# Mutational analysis of a nanobody against an Enterococcus avium PRD domain-containing protein

The target was a PRD domain-containing protein from Enterococcus avium, possibly a single domain of it. Its site combined helices and loops bearing hydrophobic, polar and charged side chains.

Target sequence: MEKHFQLVFPDSEEALIAMHFVNAQLDSPFMNDALVVTDISNQILDIVSKESGVLLDAEELTYSINRFLSHLKFFILKYLHNEKANQSEDSTMFRYLEKHFPETKRIVDIIDNYLKTNQAWEITNEDKMYLTIHINKLIGE

Starting nanobody (VHH): QVQLQESGGGLVQAGGSLRLSCAVSGIDVSLAIMYWYRQAPGKQRELVAIILVGGRTLYADSAKGRFTISRDNTKNTVYLQMDNLKPEDTAVYYCNARRGPDHYWGQGTQVTVSS

The two are predicted to dock like this:
Amino acid sequence: MEKHFQLVFPDSEEALIAMHFVNAQLDSPFMNDALVVTDISNQILDIVSKESGVLLDAEELTYSINRFLSHLKFFILKYLHNEKANQSEDSTMFRYLEKHFPETKRIVDIIDNYLKTNQAWEITNEDKMYLTIHINKLIGE
Amino acid sequence: QVQLQESGGGLVQAGGSLRLSCAVSGIDVSLAIMYWYRQAPGKQRELVAIILVGGRTLYADSAKGRFTISRDNTKNTVYLQMDNLKPEDTAVYYCNARRGPDHYWGQGTQVTVSS
Repeated sequence: MEKHFQLVFPDSEEALIAMHFVNAQLDSPFMNDALVVTDISNQILDIVSKESGVLLDAEELTYSINRFLSHLKFFILKYLHNEKANQSEDSTMFRYLEKHFPETKRIVDIIDNYLKTNQAWEITNEDKMYLTIHINKLIGE
Repeated sequence: QVQLQESGGGLVQAGGSLRLSCAVSGIDVSLAIMYWYRQAPGKQRELVAIILVGGRTLYADSAKGRFTISRDNTKNTVYLQMDNLKPEDTAVYYCNARRGPDHYWGQGTQVTVSS
């Protein structure tokens, strides 16, 4: 089990920053998407806060919240630009996360429904896995 | 084929109002993010307002409290109600539809606000 997941959690703010830099160089005509990205990010953060009970006004969480928002912005930019990552057909890690993090799964399902109903976005199991990892870092499940 | 046609522009006195329309064909406005942009002479095109697929509206700071974006799904048309117009609002106004990576633009409608 653990060997399958040794490299499962790519977590580098540097990697996220590098992806944003590459995207900015390739897609400068869409620099005015900031309002859309911020609005959807805040709606998702509000869902996480409401459903997890994590208080967003706790000062010790400011860094963790900002990191989470950075990951959300990357995720949202992907869908606004229709730049889906190569999707793995192997669902083993997704099923593992679902089994071991049931509260986070519940929250991700609510986010999934929000994105379907409010943006007409159909997110993949790989996207749900990405959200699960980053929400767990914020709420500590 | 997707087409957007803006209308409703014209000359108006400062403090006045105009309502712009964007008639859309070839794409369902209820399934697109719809934008209004404007471009004044010698300036870069700037965002004015957005209506999201779910109907939420967002505004640039220059438009907040004066402009209202709306959508009529039965007419497949997007509107920009502009109130308390200022000479600074003088520009060509453009409608834009976005679905995924694709963007569709109208030809624009001139708004001129005299002092």

The site took in target residues P29 to Q43, L80 to K84 and Y114 to W121, in part or in whole. Numbering is sequential along each chain, and residues are the binder's unless assigned to the target. All structures and outcomes reflect a model's predictions, not laboratory measurements.

## Variant 1: L52K, R98N, G100N

L52 in CDR2 rested against target V36. In CDR3, R98 formed a salt bridge with target D33 and a hydrogen bond to the backbone of target L80, while G100 grazed target L80 and N82. The variant gave a predicted loss against the starting design. No reliable pose emerged, so the loss of R98's salt bridge is only one possible cause.

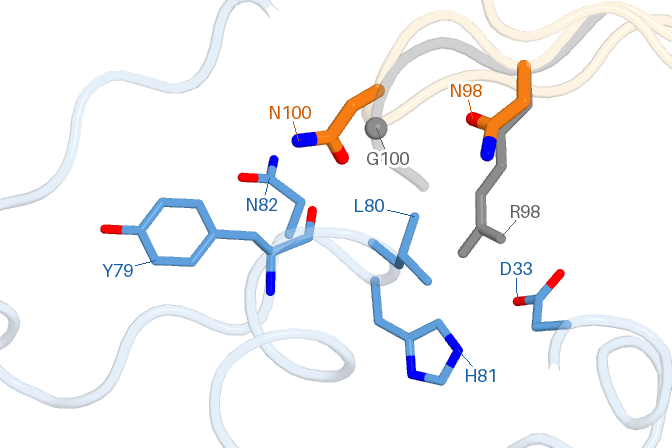
R98N and G100N overlaid on the earlier pose, with old side chains gray, new ones orange and target residues, including D33, L80 and N82, blue. Here and below, any dashes link polar atoms that lie close in one sampled model; the discussion ignores those that don't recur across predictions.

## Variant 2: I33V, Y35L

In CDR1, I33 brushed target L80, and Y35 lightly met target D33 and V36. A predicted loss followed, leaving the starting design as the running best. The model could not place the variant with confidence; one of these side chains may have mattered more than its faint contacts suggested.

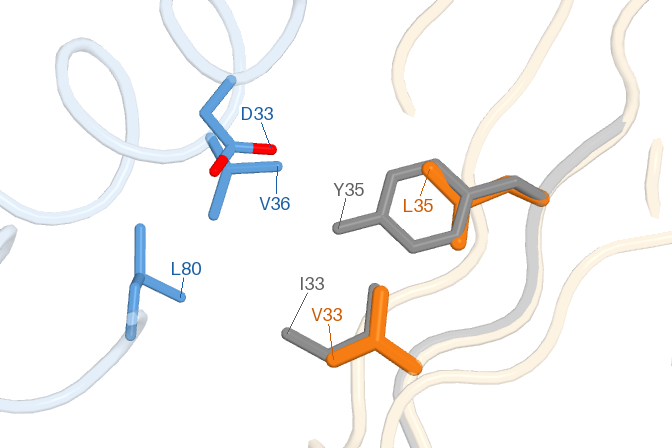
Y35L and I33V on the earlier pose, with target D33, V36 and L80.

## Variant 3: V29F

V29 in CDR1 had no consistent contact with the target. Its replacement produced a predicted gain and became the running best. F29 made no consistent contact either, so its contacts do not explain the gain, though it may have influenced the shape of CDR1.

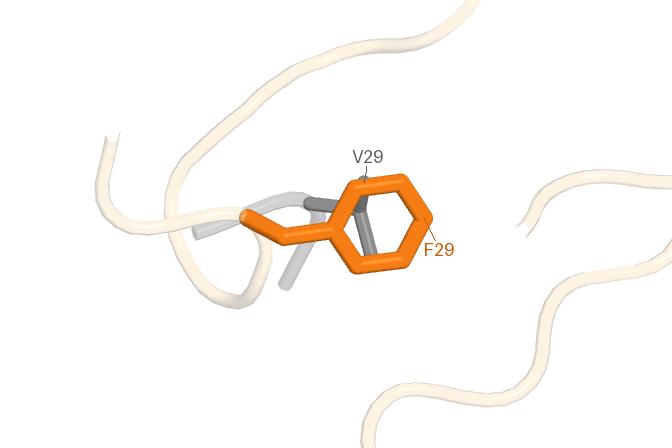
V29F with the old binder overlaid on the new pose and no target residue near enough to draw.

## Variant 4: Y35F, G54Y, R99W

In the running best, Y35 lay against target N32 and hydrogen-bonded to target D33. G54 in CDR2 shared a backbone hydrogen bond with target N118, and R99 in CDR3 skimmed target N82. The predicted loss was large, and no dependable pose remained. Removing the tyrosine hydroxyl or crowding the glycine position could each have contributed.

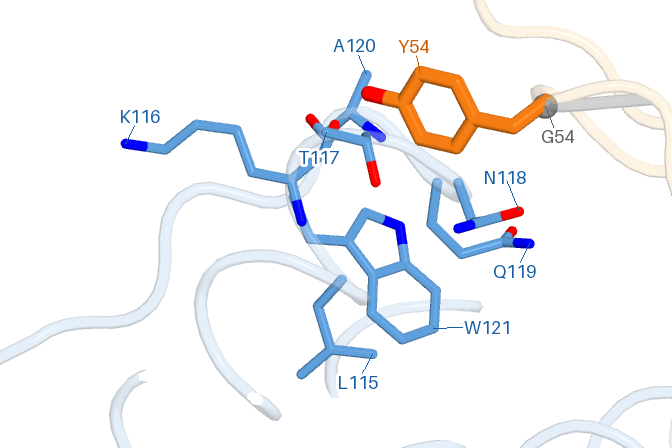
G54Y on the earlier pose, with target L115 to W121.

## Variant 5: V53I, H103R

V53 in CDR2 contacted target Q119, and H103 in CDR3 sat against target P29 and F30. Together the mutations brought a predicted loss. The pose was uncertain, and either larger side chain may have fitted poorly.

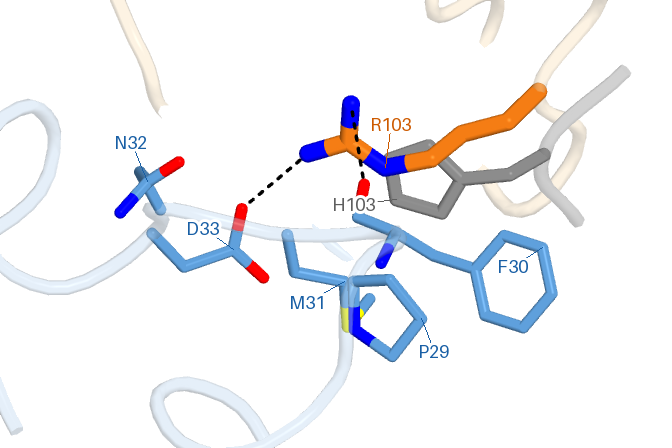
H103R with target P29 to D33.

## Variant 6: I33M, H103S

I33 made glancing contact with target V36 and L80, while H103 leaned on target P29 and F30. The prediction was essentially unchanged, and the running best was retained. M33 settled against target L80, whereas S103 only brushed target P29. Closer packing at one position may have offset looser packing at the other, or neither mattered much.

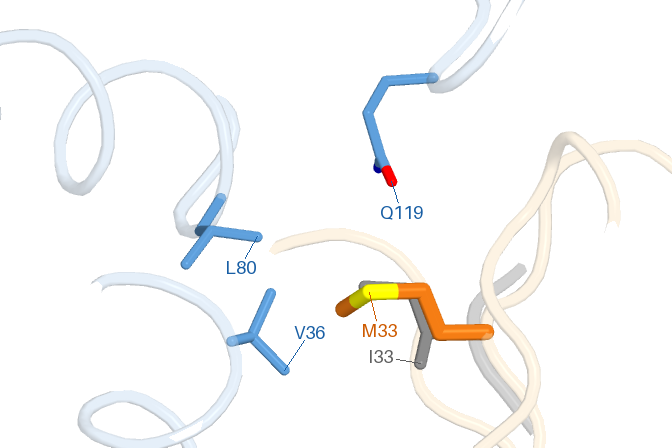
I33M with target V36, L80 and Q119.

## Variant 7: L52S, P101R

L52 packed against target V36, and P101 in CDR3 lightly touched target F30, L80 and H81. This pair caused a large predicted loss and could not be placed reliably. Serine probably gave up hydrophobic contact, and replacing proline may have loosened the loop.

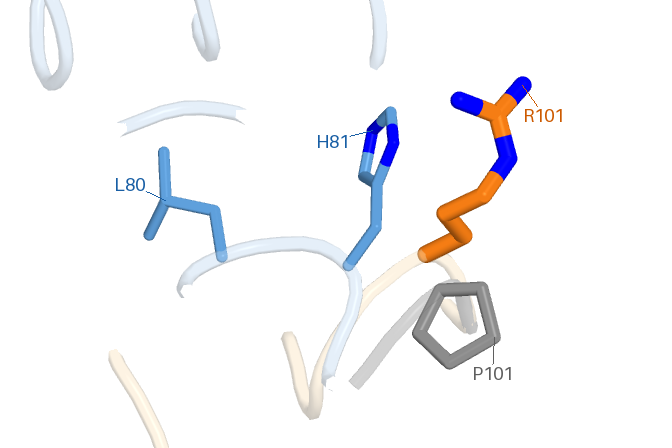
P101R on the earlier pose, with target L80 and H81.

## Variant 8: Y35S

Y35 rested on target N32 and hydrogen-bonded to target D33. This mutation alone led to a large predicted loss. No clear pose was found, but serine was probably too short to deliver its hydroxyl to the aspartate or replace the ring's packing.

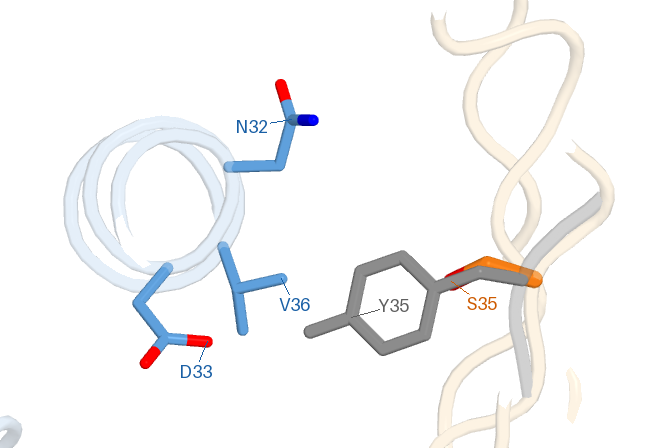
Y35S on the earlier pose, with target N32, D33 and V36.

## Variant 9: D28I, P101S, H103S

D28 in CDR1 had no lasting target contact. P101 grazed target F30, L80 and H81, and H103 lay against target P29 and F30. The outcome was a large predicted loss, with the pose unresolved. Because H103S had been tolerated alongside I33M, D28I or P101S seemed the likelier cause, perhaps through loop shape.

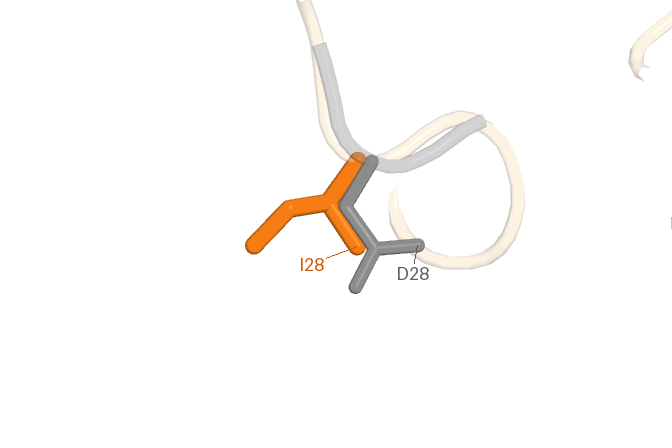
D28I on the earlier pose, with no target residue close enough to show.

## Variant 10: L52A, R98N

L52 contacted target V36, while R98 paired with target D33 and hydrogen-bonded to target H81 and the backbone of target L80. A large predicted loss resulted. As in variant 1, which also altered both positions, there was no trustworthy pose. Reduced hydrophobic contact, lost charge pairing or both were plausible reasons.

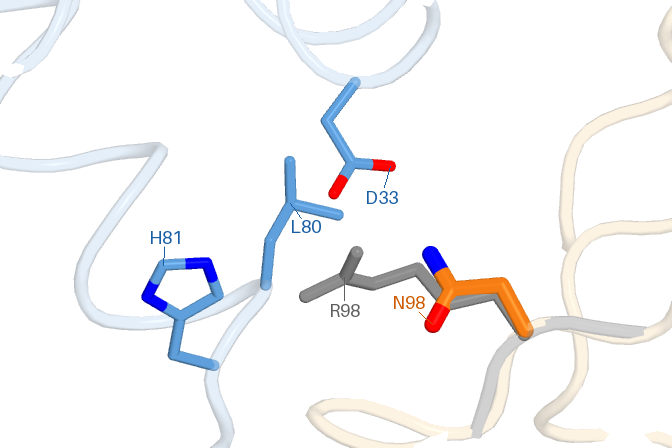
R98N on the earlier pose, with target D33, L80 and H81.

## Variant 11: R99Q, G100N

R99 just reached target N82, and G100 skimmed target L80, H81 and N82. The variant suffered a large predicted loss and lacked a settled pose. Those faint contacts did not explain the result; altered CDR3 charge or conformation might.

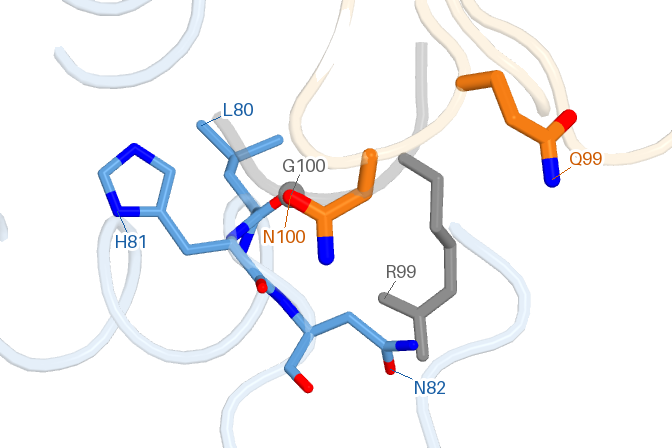
G100N and R99Q with target L80, H81 and N82.

## Variant 12: I33N, L58I

I33 lightly contacted target V36 and L80, and L58 in CDR2 lay against target L35 and D39. The pair yielded a predicted gain and joined V29F in the running best. N33 brushed target L80 and Q119, while I58 kept the leucine's partners and added target V36. The β-branched side chain may have fitted this helix better, although neither mutation was tested alone.

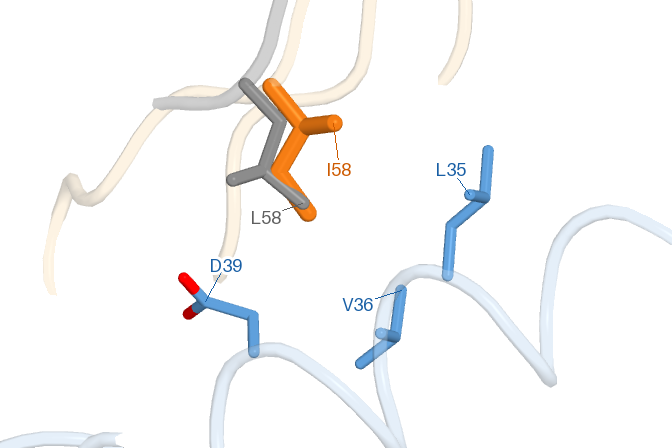
L58I with target L35, V36 and D39.

## Variant 13: A32H, N33R, G100S

A32 in CDR1 had no persistent target contact. N33 grazed target L80 and Q119, and G100 lightly met target L80, H81 and N82. The predicted gain was large, and all three mutations were carried forward.

H32 still lacked a regular partner, but R33 formed a salt bridge with target E83. S100 hydrogen-bonded to the backbone of target L80, packed against target H81 and E83, and used its own backbone to hydrogen-bond with that glutamate. Elsewhere, framework Y37 gained packing with target M31 and a hydrogen bond to its backbone, V53 reached target N118, and I50 lost contact with target L35. Engaging the acidic target E83 from both CDR1 and CDR3 probably helped, though no single mutation could be credited.

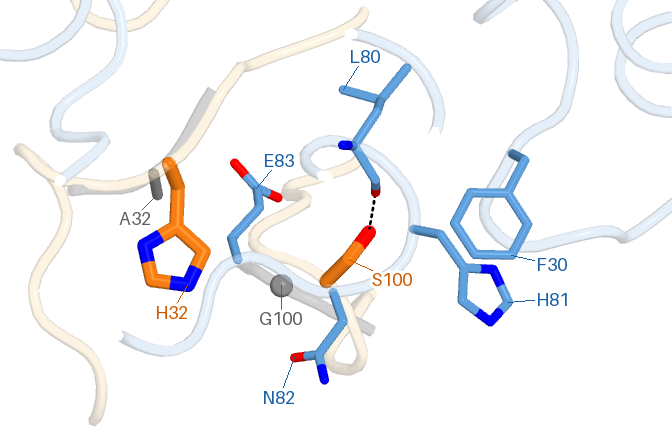
G100S and A32H with target F30 and L80 to E83.

## Variant 14: R98Y

R98 now lay against target P29 and hydrogen-bonded to the backbones of target P29 and M31, while retaining its salt bridge with target D33. Tyrosine brought a large predicted loss. Y98 only brushed target L80. Y35 gained packing against target N32 but lost its hydrogen bond to target D33, Y37 lost its bond to target M31, and I50 left target V36. A neutral ring could not replace arginine's charge pairing, and the disruption apparently spread to neighbouring contacts.

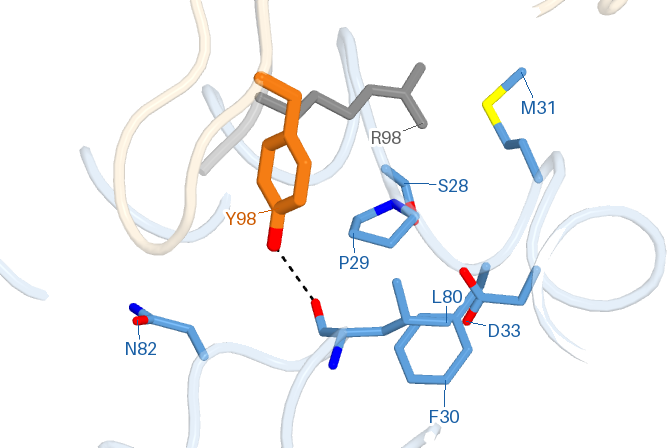
R98Y with target residues including P29, M31, D33 and L80.

## Variant 15: I50A

I50 in CDR2 sat against target V36. Shortening it gave a large predicted loss and no reliable placement. Alanine likely left a gap in the hydrophobic contact around that valine.

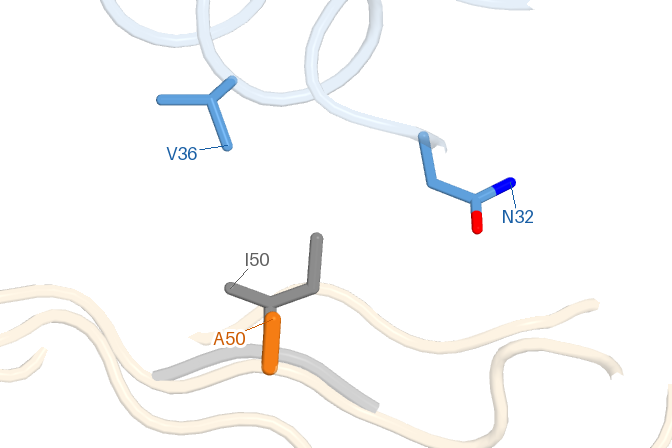
I50A on the earlier pose, with target N32 and V36.

## Variant 16: I58Y, H103W

I58 packed against target L35, V36 and D39, and H103 against target P29. The model returned a large predicted loss. With the pose uncertain, crowding by either bulky ring was only a tentative explanation.

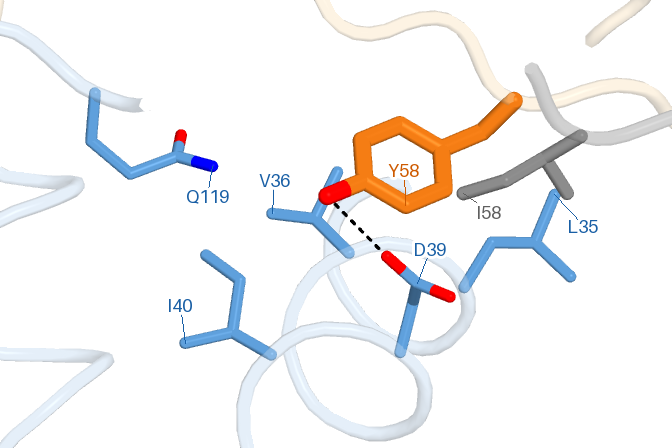
I58Y with target residues including L35, V36 and D39.

## Variant 17: Y35R, I50L

Y35 hydrogen-bonded to target D33, and I50 contacted target V36. A large predicted loss ensued, without a well-defined pose. Although arginine can pair with aspartate, it may not have fitted the tyrosine's space, or leucine's different branching may have disturbed the packing.

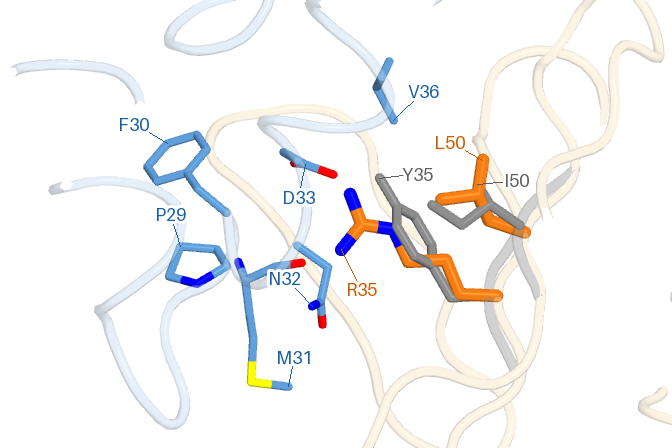
Y35R and I50L on the earlier pose, with target P29 to D33 and V36.

## The overall best design

Variant 13 was the overall best, a large predicted gain over the start with a confidently modelled interface. It carried V29F, A32H, I33R, L58I and G100S.

Final sequence: QVQLQESGGGLVQAGGSLRLSCAVSGIDFSLHRMYWYRQAPGKQRELVAIILVGGRTIYADSAKGRFTISRDNTKNTVYLQMDNLKPEDTAVYYCNARRSPDHYWGQGTQVTVSS

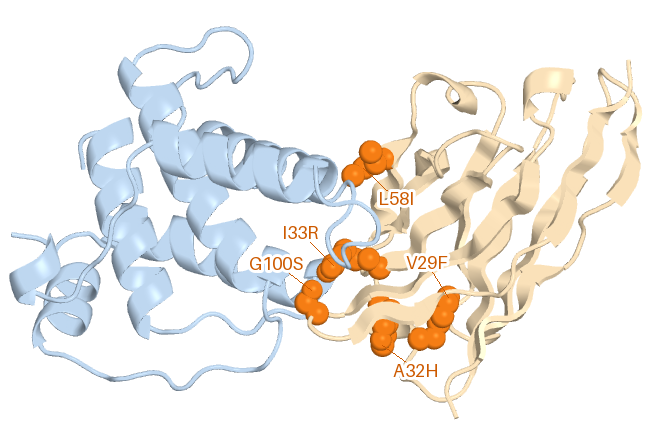
The whole final complex, with the target pale blue, the binder pale orange and side chains that differ from the start as orange spheres.

## What this target wants from a binder

The predictions favored aliphatic side chains at 50, 52 and 58 around target V36, with arginines meeting the target's acids: R98 with target D33, R33 and R99 with target E83, and R56, never varied, with target D39. Single mutations most clearly supported R98, the hydrophobic I50, and Y35, whose hydroxyl reached target D33. Phenylalanine at 29 was also favored, apparently indirectly.

Backbone hydrogen bonds completed the modelled interface, from the small G54 to target N118, from S100 to target L80 and E83, and from Y37 to target M31. The predictions argued against shrinking 35 or 50 and against removing the charge at 98. Less certainly, because these mutations came in combinations, they disfavored small or charged residues at 52, asparagine at 100, replacement of P101, and added bulk at 54, 58 or 103.